# Fitting a minibinder to a NO VEIN C-terminal domain protein

How does a small protein grip a helical surface where charged and greasy groups lie side by side? At this site, lysines mingle with leucines, isoleucines, valines and a tyrosine. Binding strips water from both partners, which benefits hydrocarbon but costs a polar group unless it finds a new partner.

The target is a Protein NO VEIN C-terminal domain-containing protein from Eubacteriales, possibly just one domain of it. All structures and binding outcomes here come from computation, and none has been measured.

Target sequence: MINENQVVDYVCKYLEDNNYTVDEHRNTNEKGYDIVAFNENGKKLIIEAKGGTSSKPGTNRYGKDFNQKQVKTHVSVAIYAVGKVINFDPDCEVGIALPENDEHVRAMKKIQKVIDLLAIKVYWVSSNGEVTVE

Starting binder, 86 residues: NEEEEEEEIIDELEKMIFEGLENVNIEALEKAMKLILTALESAKSPKFRKELRKLYKKAKDFFEIIKIAEKIREKRKAKKKKKKKQ

Here is the predicted structure of the unmutated complex.
């Protein structure tokens, strides 16, 4: 299972391959958004990333897979974060990047109505680094 | 026993809160928040109280997400009307 840092790295590569410019200073000085990018027209895209395992060294859960309850919780946190972005800047596009596994797919499917209402792009990242966008 | 009953209450409240988000049901989330506040009035176990406060924050966050979603939907509807007129 890939961690959050791996998810971020794969999505940034995907965006660069698709004519986005990725902000190099993401997360440097703030506990903000994981990915900030701009398309060819300068339109801003903010993506909140979550991993299938903890990426924070020194925690009890470092390197361990999240259970179903934890997956539901961190998905809801991601949605709240991107919802606030849209509220502040309604012209900003938002996304959520997740490892493509059964737990995350099921969790996101259950909240599809909210994803549709907020027009959230979902970046699914496979274990080999392939990214698909919904 | 008392600990098992408290765990069942937490599980039922959590289910109600997530179902509220899943169904875009603001009333269910408000009801869950009120139930949690009522439970906190009588809860004595520090562990149980901590779990109840975590659930309250989650319910409030989901409530705010739904309000944000409605605000965004209204903004997009207005933007589409401007495009049609032009």
């Amino acid at each position: 299972m890939i961690n959050e840092n791996q998810v971020v790295d794969y999505v940034c590569k995907y965006l660069e391959d698709n004519n986005y410019t990725v902000d190099e200073h993401r997360n440097t000085n703030e506990k903000g958004y994981d990915i900030v990018a701009f398309n060819e027209n300068g339109k801003k895209l903010i993506i909140e990333a979550k991993g299938g395992t903890s990426s924070k060294p020194g925690t009890n859960r470092y390197g361990k897979d999240f259970n179903q309850k934890q997956v539901k919780t961190h998905v809801s946190v991601a949605i709240y974060a991107v919802g606030k972005v849209i509220n502040f800047d309604p012209d900003c596009e938002v996304g959520i990047a997740l490892p493509e596994n059964d737990e995350h797919v099921r969790a996101m499917k259950k909240i599809q109505k909210v994803i549709d209402l907020l027009a959230i792009k979902v970046y699914w990242v496979s274990s080999n680094g392939e990214v698909t966008v919904e | 026993n008392e600990e098992e009953e408290e765990e069942e209450i937490i599980d039922e409240l959590e289910k109600m809160i997530f179902e509220g988000l899943e169904n875009v049901n603001i009333e269910a989330l408000e009801k869950a928040m009120k139930l949690i506040l009522t439970a906190l009035e009588s809860a004595k176990s520090p562990k149980f109280r901590k779990e109840l406060r975590k659930l309250y924050k989650k319910a409030k966050d989901f409530f705010e997400i739904i309000k944000i979603a409605e605000k965004i939907r209204e903004k997009r509807k207005a933007k589409k009307k401007k495009k049609k007129k032009q």

The binder meets the target through its first helix, the loop that follows, and its third helix. Each step makes one or two swaps in the parent, the best binder so far, and is judged against it.

## Step 1: Phenylalanine 18 to tryptophan

With phenylalanine 18 changed to tryptophan, predicted affinity rises relative to the starting binder. Both rings, on the first helix, rest against target Lys72, so the list of partners does not explain the gain. The larger ring may cover more of the lysine's hydrocarbon stem. This variant becomes the parent.

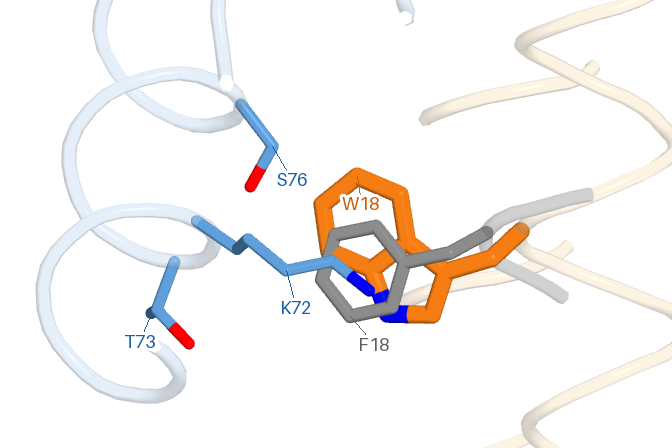
Phenylalanine 18 to tryptophan beside target Lys72, Thr73 and Ser76, with the old side chain gray, the new one orange and target residues blue. These views use one predicted model apiece and draw its polar contacts as dashes; the text goes by what most predictions agree on, which may be fewer bonds.

## Step 2: Phenylalanine 62 to leucine and glutamate 64 to phenylalanine

The model suggests that swapping phenylalanine 62 to leucine and glutamate 64 to phenylalanine, both on the third helix, leaves affinity higher than before. Leu62 keeps the old contact with target Ser76. Where Glu64 only grazed target Tyr80, Phe64 lies against it and target Asn87, plausibly burying more surface.

Elsewhere, binder Trp18 reaches target Val75 and Ala107, and binder Asp11 forms a salt bridge with target Lys69. Binder Ile68 and Ile72 lose contact with target Gly83 and Ile86, respectively. Neither swap can take sole credit, and both carry forward.

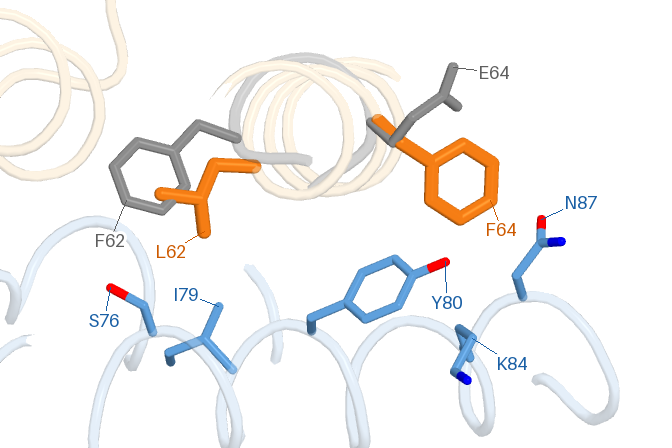
Phenylalanine 62 to leucine and glutamate 64 to phenylalanine, with target Ser76, Tyr80 and Asn87.

## Step 3: Glutamate 22 to arginine

When the swap of glutamate 22 to arginine enters the parent, predicted binding weakens. Either side chain, on the first helix, lies against target Lys110. The contact survives, but a positive charge now neighbours the lysine, which probably accounts for the loss. Glu22 stays.

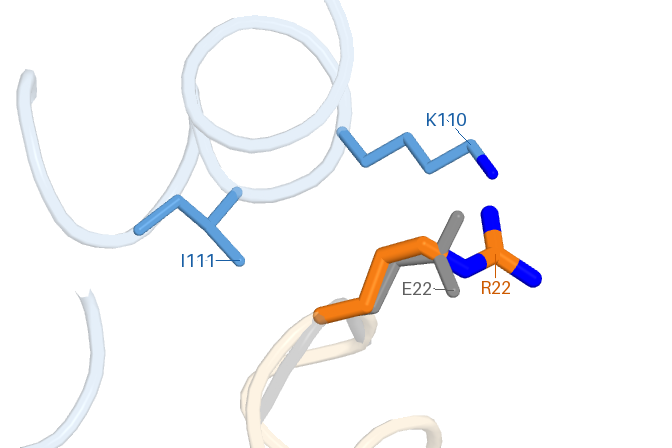
Glutamate 22 to arginine near target Lys110 and Ile111.

## Step 4: Glutamate 14 to lysine

Per the model, glutamate 14 to lysine severely impairs recognition of the target. In the parent, this first-helix glutamate forms a salt bridge with target Lys69. The variant cannot be placed reliably on the target, likely because attraction has turned into repulsion. The swap is dropped.

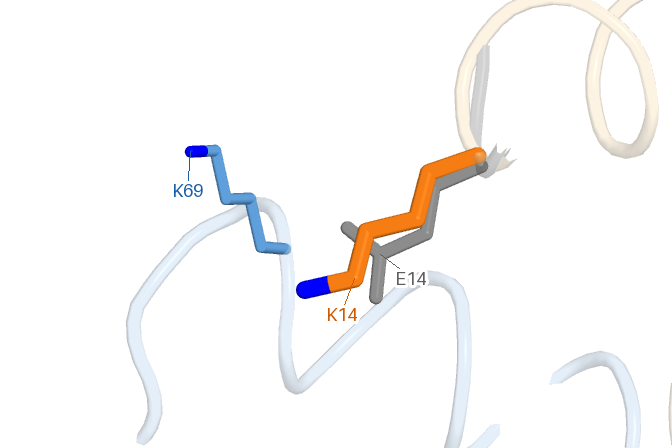
Glutamate 14 to lysine beside target Lys69.

## Step 5: Glutamate 14 to arginine

For the glutamate 14 to arginine variant, computed affinity falls, though less steeply than with lysine. The salt bridge gives way to a positive group close to target Lys69. Both swaps here point to a need for negative charge, and Glu14 remains.

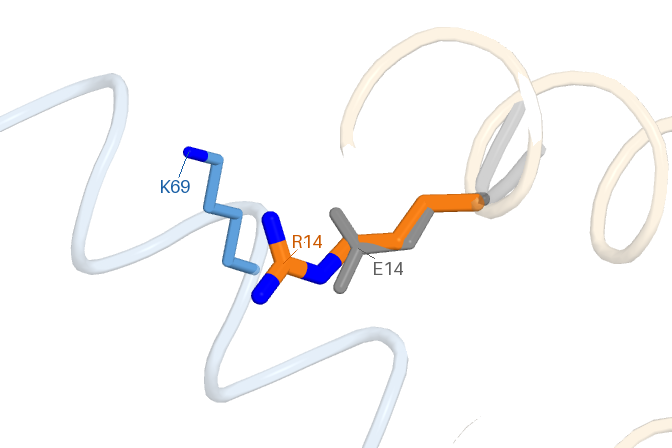
Glutamate 14 to arginine beside target Lys69.

## Step 6: Glutamate 22 to arginine and alanine 69 to valine

The model suggests that glutamate 22 to arginine, together with alanine 69 to valine, leaves affinity lower than before. Arg22 again meets target Lys110, while Val69 on the third helix touches target Leu117 and Leu118, as alanine did. The arginine was unfavourable alone, so valine's own effect is unclear, beyond failing to rescue it. Neither is kept.

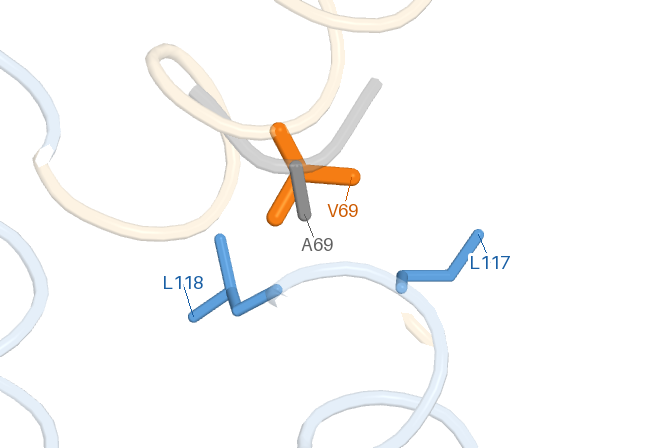
Alanine 69 to valine against target Leu117 and Leu118.

## Step 7: Isoleucine 65 to glutamate

When isoleucine 65 is changed to glutamate, predicted binding is greatly weakened. The parent's isoleucine, on the third helix, nestles against target Ile79, Tyr80 and Gly83, whereas the variant has no dependable bound arrangement. A carboxylate on this largely nonpolar patch would probably lose its water without gaining a countercharge. The parent stands.

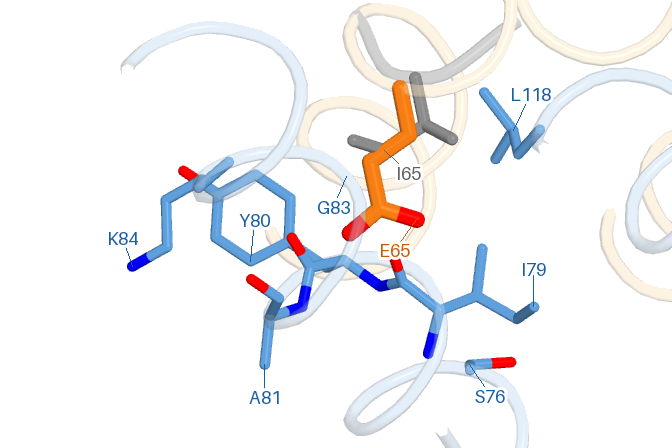
Isoleucine 65 to glutamate, laid onto the parent's pose, with target Ile79, Tyr80 and Gly83.

## Step 8: Isoleucine 65 to aspartate

Per the model, isoleucine 65 to aspartate sharply impairs recognition. Again, no trustworthy complex emerges to replace the fit against target Ile79, Tyr80 and Gly83. The shorter acid does no better, suggesting that charge matters more than length in these losses. It is discarded.

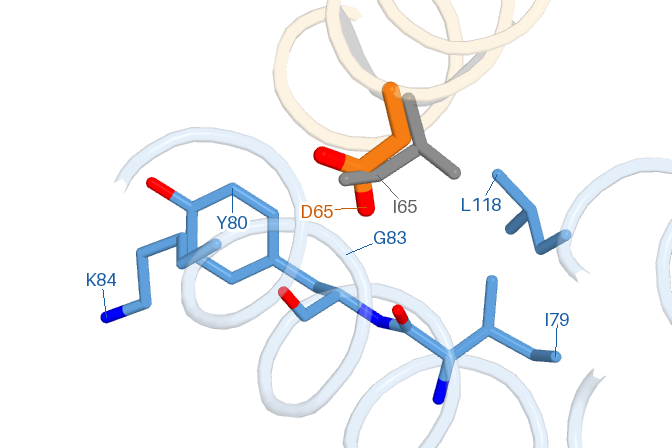
Isoleucine 65 to aspartate, overlaid on the parent's pose, among target Ile79, Tyr80 and Gly83.

## Step 9: Glutamate 22 to aspartate and phenylalanine 64 to methionine

For the variant with glutamate 22 to aspartate and phenylalanine 64 to methionine, predicted affinity falls steeply. The parent uses these positions to touch target Lys110 and target Tyr80 and Asn87, respectively, but the variant's placement is uncertain. Aspartate keeps the charge with less reach, and methionine replaces a flat ring with a flexible chain. Either or both could be responsible, and neither carries forward.

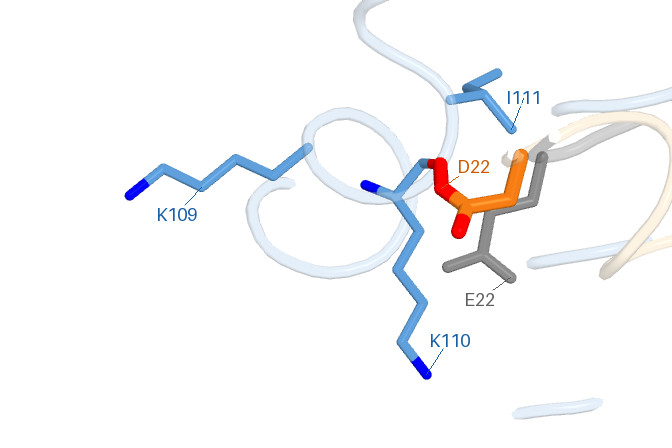
Glutamate 22 to aspartate near target Lys109, Lys110 and Ile111.

## Step 10: Glutamate 22 to lysine

The model suggests that glutamate 22 to lysine lowers affinity. Like glutamate and arginine, the new side chain lies against target Lys110. Both basic residues fare worse than the acid, which supports an electrostatic explanation even without a salt bridge in the parent. Glu22 is retained.

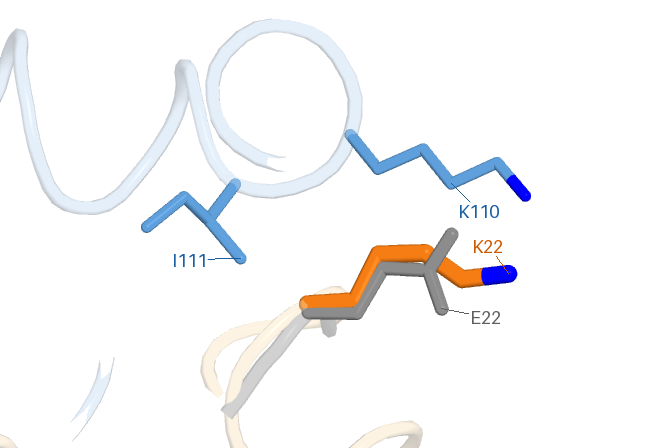
Glutamate 22 to lysine near target Lys110 and Ile111.

## Step 11: Leucine 21 to isoleucine

When leucine 21 becomes isoleucine, modelled binding is weakened. Both isomers, on the first helix, contact target Ile111 and Val114, but binder Trp18 now loses target Ala107. Isoleucine branches closer to the backbone, which may disturb the fit of its neighbours. Leu21 stays.

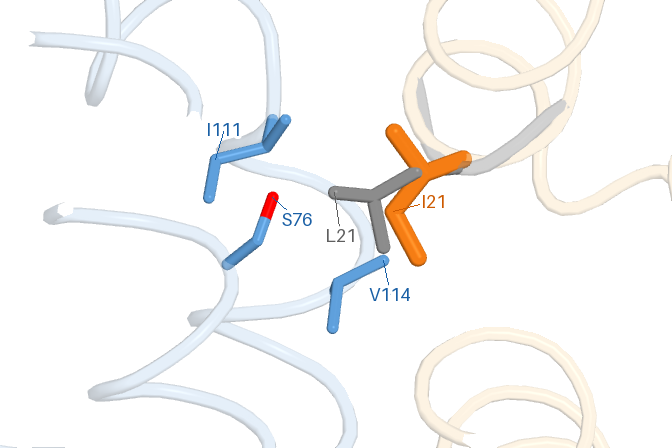
Leucine 21 to isoleucine beside target Ile111 and Val114.

## Step 12: Leucine 62 to serine

Per the model, leucine 62 to serine greatly impairs recognition. Leucine rests against target Ser76, while the small, polar serine keeps no lasting hold on the target. Binder Trp18, Ile65 and Ala69 also lose partners. New contacts, including a hydrogen bond from binder Lys58 to target Thr73, do not compensate. Position 62 seems to need the nonpolar bulk that leucine or phenylalanine supplies, so the swap is dropped.

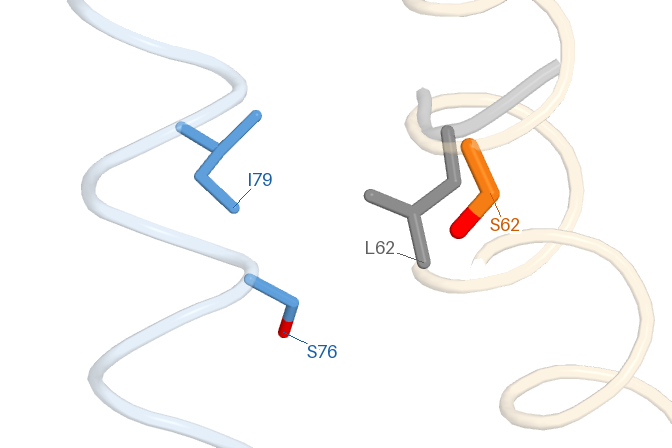
Leucine 62 to serine near target Ser76 and Ile79.

## Step 13: Isoleucine 72 to arginine

For the isoleucine 72 to arginine variant, predicted affinity rises. The third-helix isoleucine only brushed target Ile86, Leu117 and Leu118. Arginine lies along target Leu118 and hydrogen-bonds to its backbone, although binder Arg76 loses a backbone bond to target Leu117.

Carbonyl oxygens at the end of a helix often lack partners, which may explain why a long, positive hydrogen-bond donor suits this spot. This is the new parent.

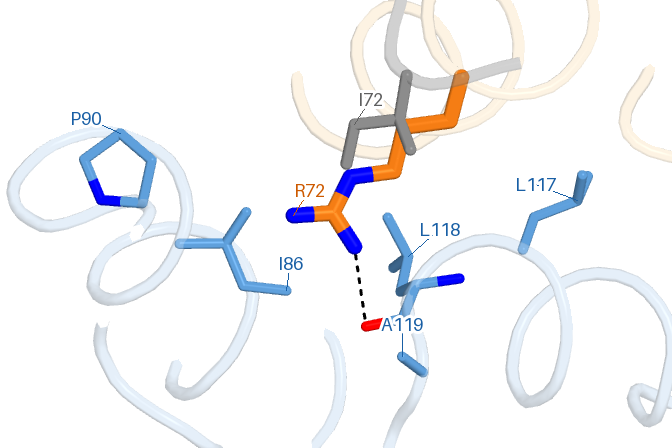
Isoleucine 72 to arginine with target Ile86, Leu117, Leu118 and Ala119.

## Step 14: Valine 24 to isoleucine

The model suggests that valine 24 to isoleucine leaves affinity far lower than before. This loop residue keeps its contacts with target Lys113 and Leu117 and adds target Val114, but binder Arg72 loses its bond to the backbone of target Leu118. The extra methyl group may nudge the binder out of position, so added contact need not help. Val24 remains.

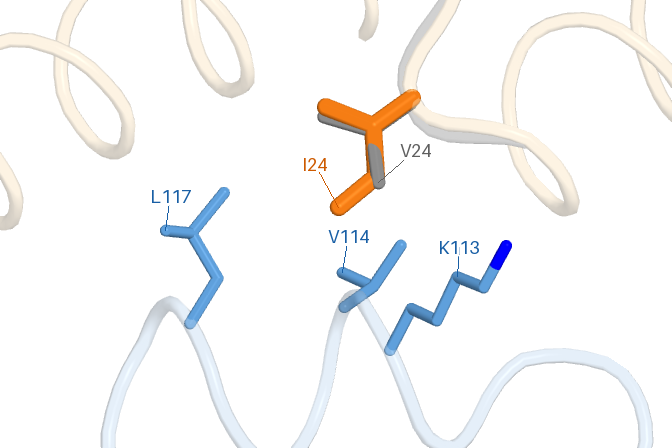
Valine 24 to isoleucine among target Lys113, Val114 and Leu117.

## Step 15: Leucine 21 to aspartate and arginine 72 to lysine

When leucine 21 to aspartate and arginine 72 to lysine are introduced together, predicted binding is much weaker, and the model settles on no reliable complex. Aspartate brings a charge to where leucine met target Ile111 and Val114. Lysine lacks the guanidinium group of the arginine that bonded to target Leu118. Burying the acid is a plausible culprit, but the effects cannot be separated. Both swaps are discarded.

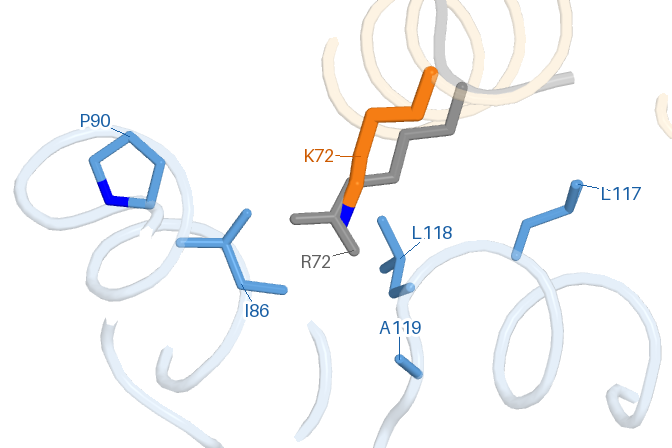
Arginine 72 to lysine, laid onto the parent's pose, near target Leu117, Leu118 and Ala119.

## Step 16: Leucine 21 to isoleucine and arginine 76 to tyrosine

Per the model, leucine 21 to isoleucine combined with arginine 76 to tyrosine impairs recognition. Ile21 still meets target Ile111 and Val114, and binder Trp18 again loses target Ala107. On the third helix, Arg76 touched target Leu117 and bonded to the backbone of target Asp116, while tyrosine finds no consistent partner. Binder Leu62 also parts from target Ser76. Since Ile21 was unfavourable alone, tyrosine's share is uncertain. The parent is unchanged.

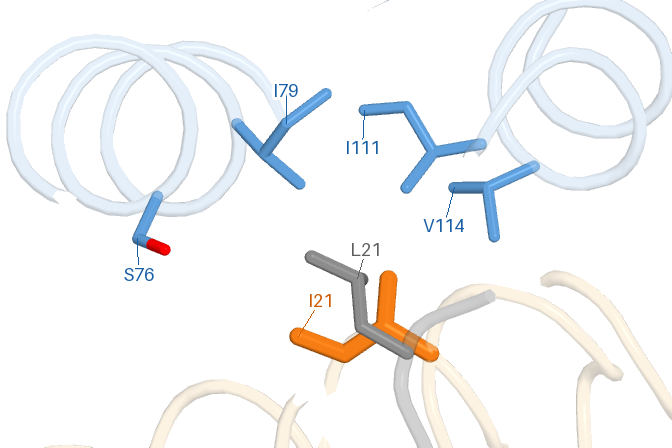
Leucine 21 to isoleucine with target Ser76, Ile79, Ile111 and Val114.

## Step 17: Isoleucine 65 to valine

For the isoleucine 65 to valine variant, computed affinity rises. Valine keeps the contacts with target Ile79, Tyr80 and Gly83. Binder Phe64 gains target Lys84, while binder Ile68 lets go of target Asn87. Unlike the acids, valine preserves the nonpolar surface, and its smaller size may let the helix settle more comfortably. This variant becomes the parent.

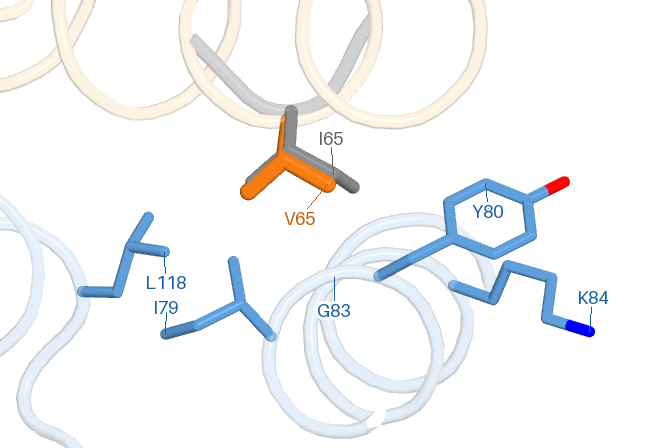
Isoleucine 65 to valine against target Ile79, Tyr80 and Gly83.

## Step 18: Phenylalanine 64 to asparagine

The model suggests that phenylalanine 64 to asparagine leaves affinity much lower. The ring spanned target Tyr80, Lys84 and Asn87, none of which asparagine engages consistently. Binder Val65 also loses target Ile79, and new contacts from binder Ile66 and Ile68 do not make up the difference. This single swap suggests that the broad ring matters in its own right. Phe64 stays.

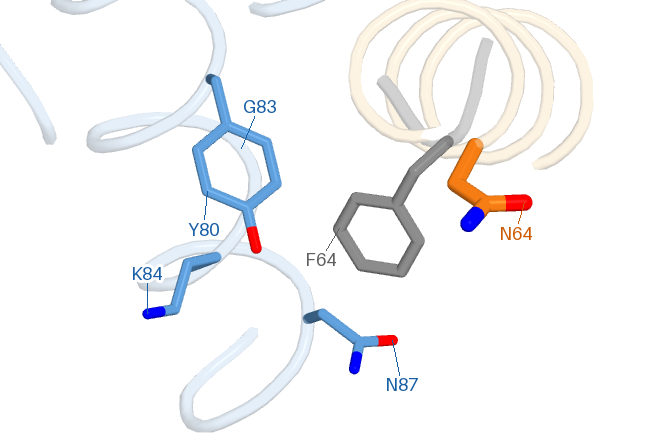
Phenylalanine 64 to asparagine near target Tyr80, Lys84 and Asn87.

## Step 19: Tryptophan 18 to tyrosine

When tryptophan 18 is changed to tyrosine, predicted binding is essentially unchanged. Tyrosine keeps target Lys72 but gives up target Val75, Ala107 and Ile111, and binder Leu21 loses target Val114. Binder Phe64 and Ile68 both gain target Gly83. These shifts may cancel out, or a ring against the lysine may be what matters most. With no clear gain, Trp18 is kept.

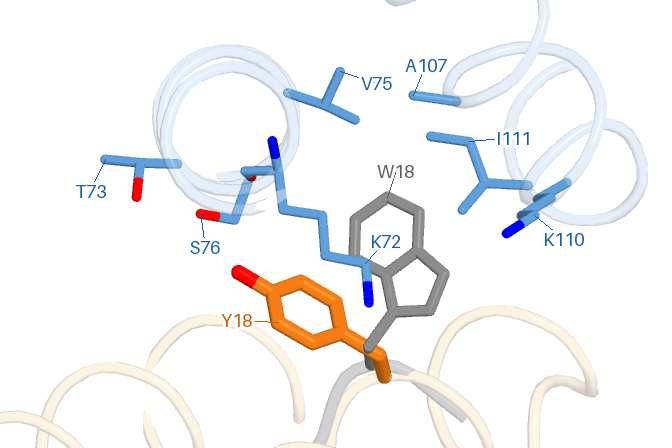
Tryptophan 18 to tyrosine with target Lys72, Val75, Ala107 and Ile111.

## The resulting binder

The best design is the parent from step 17, which carries Trp18, Leu62, Phe64, Val65 and Arg72. It is predicted to bind far better than the starting binder, and its interface is modelled with confidence.

Final sequence: NEEEEEEEIIDELEKMIWEGLENVNIEALEKAMKLILTALESAKSPKFRKELRKLYKKAKDLFFVIKIAEKRREKRKAKKKKKKKQ

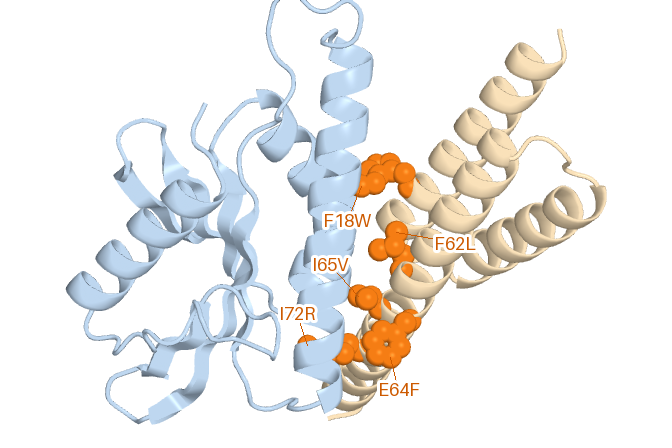
The final complex, with the target pale blue, the binder pale orange and side chains that differ from the start as orange spheres.

## What this target wants

On the binder's first helix, the predictions favour glutamate at 14 and 22, facing target Lys69 and Lys110. They favour tryptophan or tyrosine at 18 against target Lys72, and leucine at 21 against target Ile111 and Val114. In the loop, valine at 24 is preferred.

On the third helix, they favour nonpolar bulk such as leucine at 62, a phenylalanine ring at 64 beside target Tyr80, and a compact valine at 65. Ala69 and Arg73 contact target Leu117, though neither was varied alone. Arginine is favoured at 72, where it joins binder Arg76 in bonding to the target's backbone from Asp116 to Leu118.

The predictions argue against positive charge at binder positions 14 and 22, acids at 65, and small polar residues at 62 and 64. Shape matters too, since even isoleucine in place of Leu21 or Val24 lowers predicted affinity.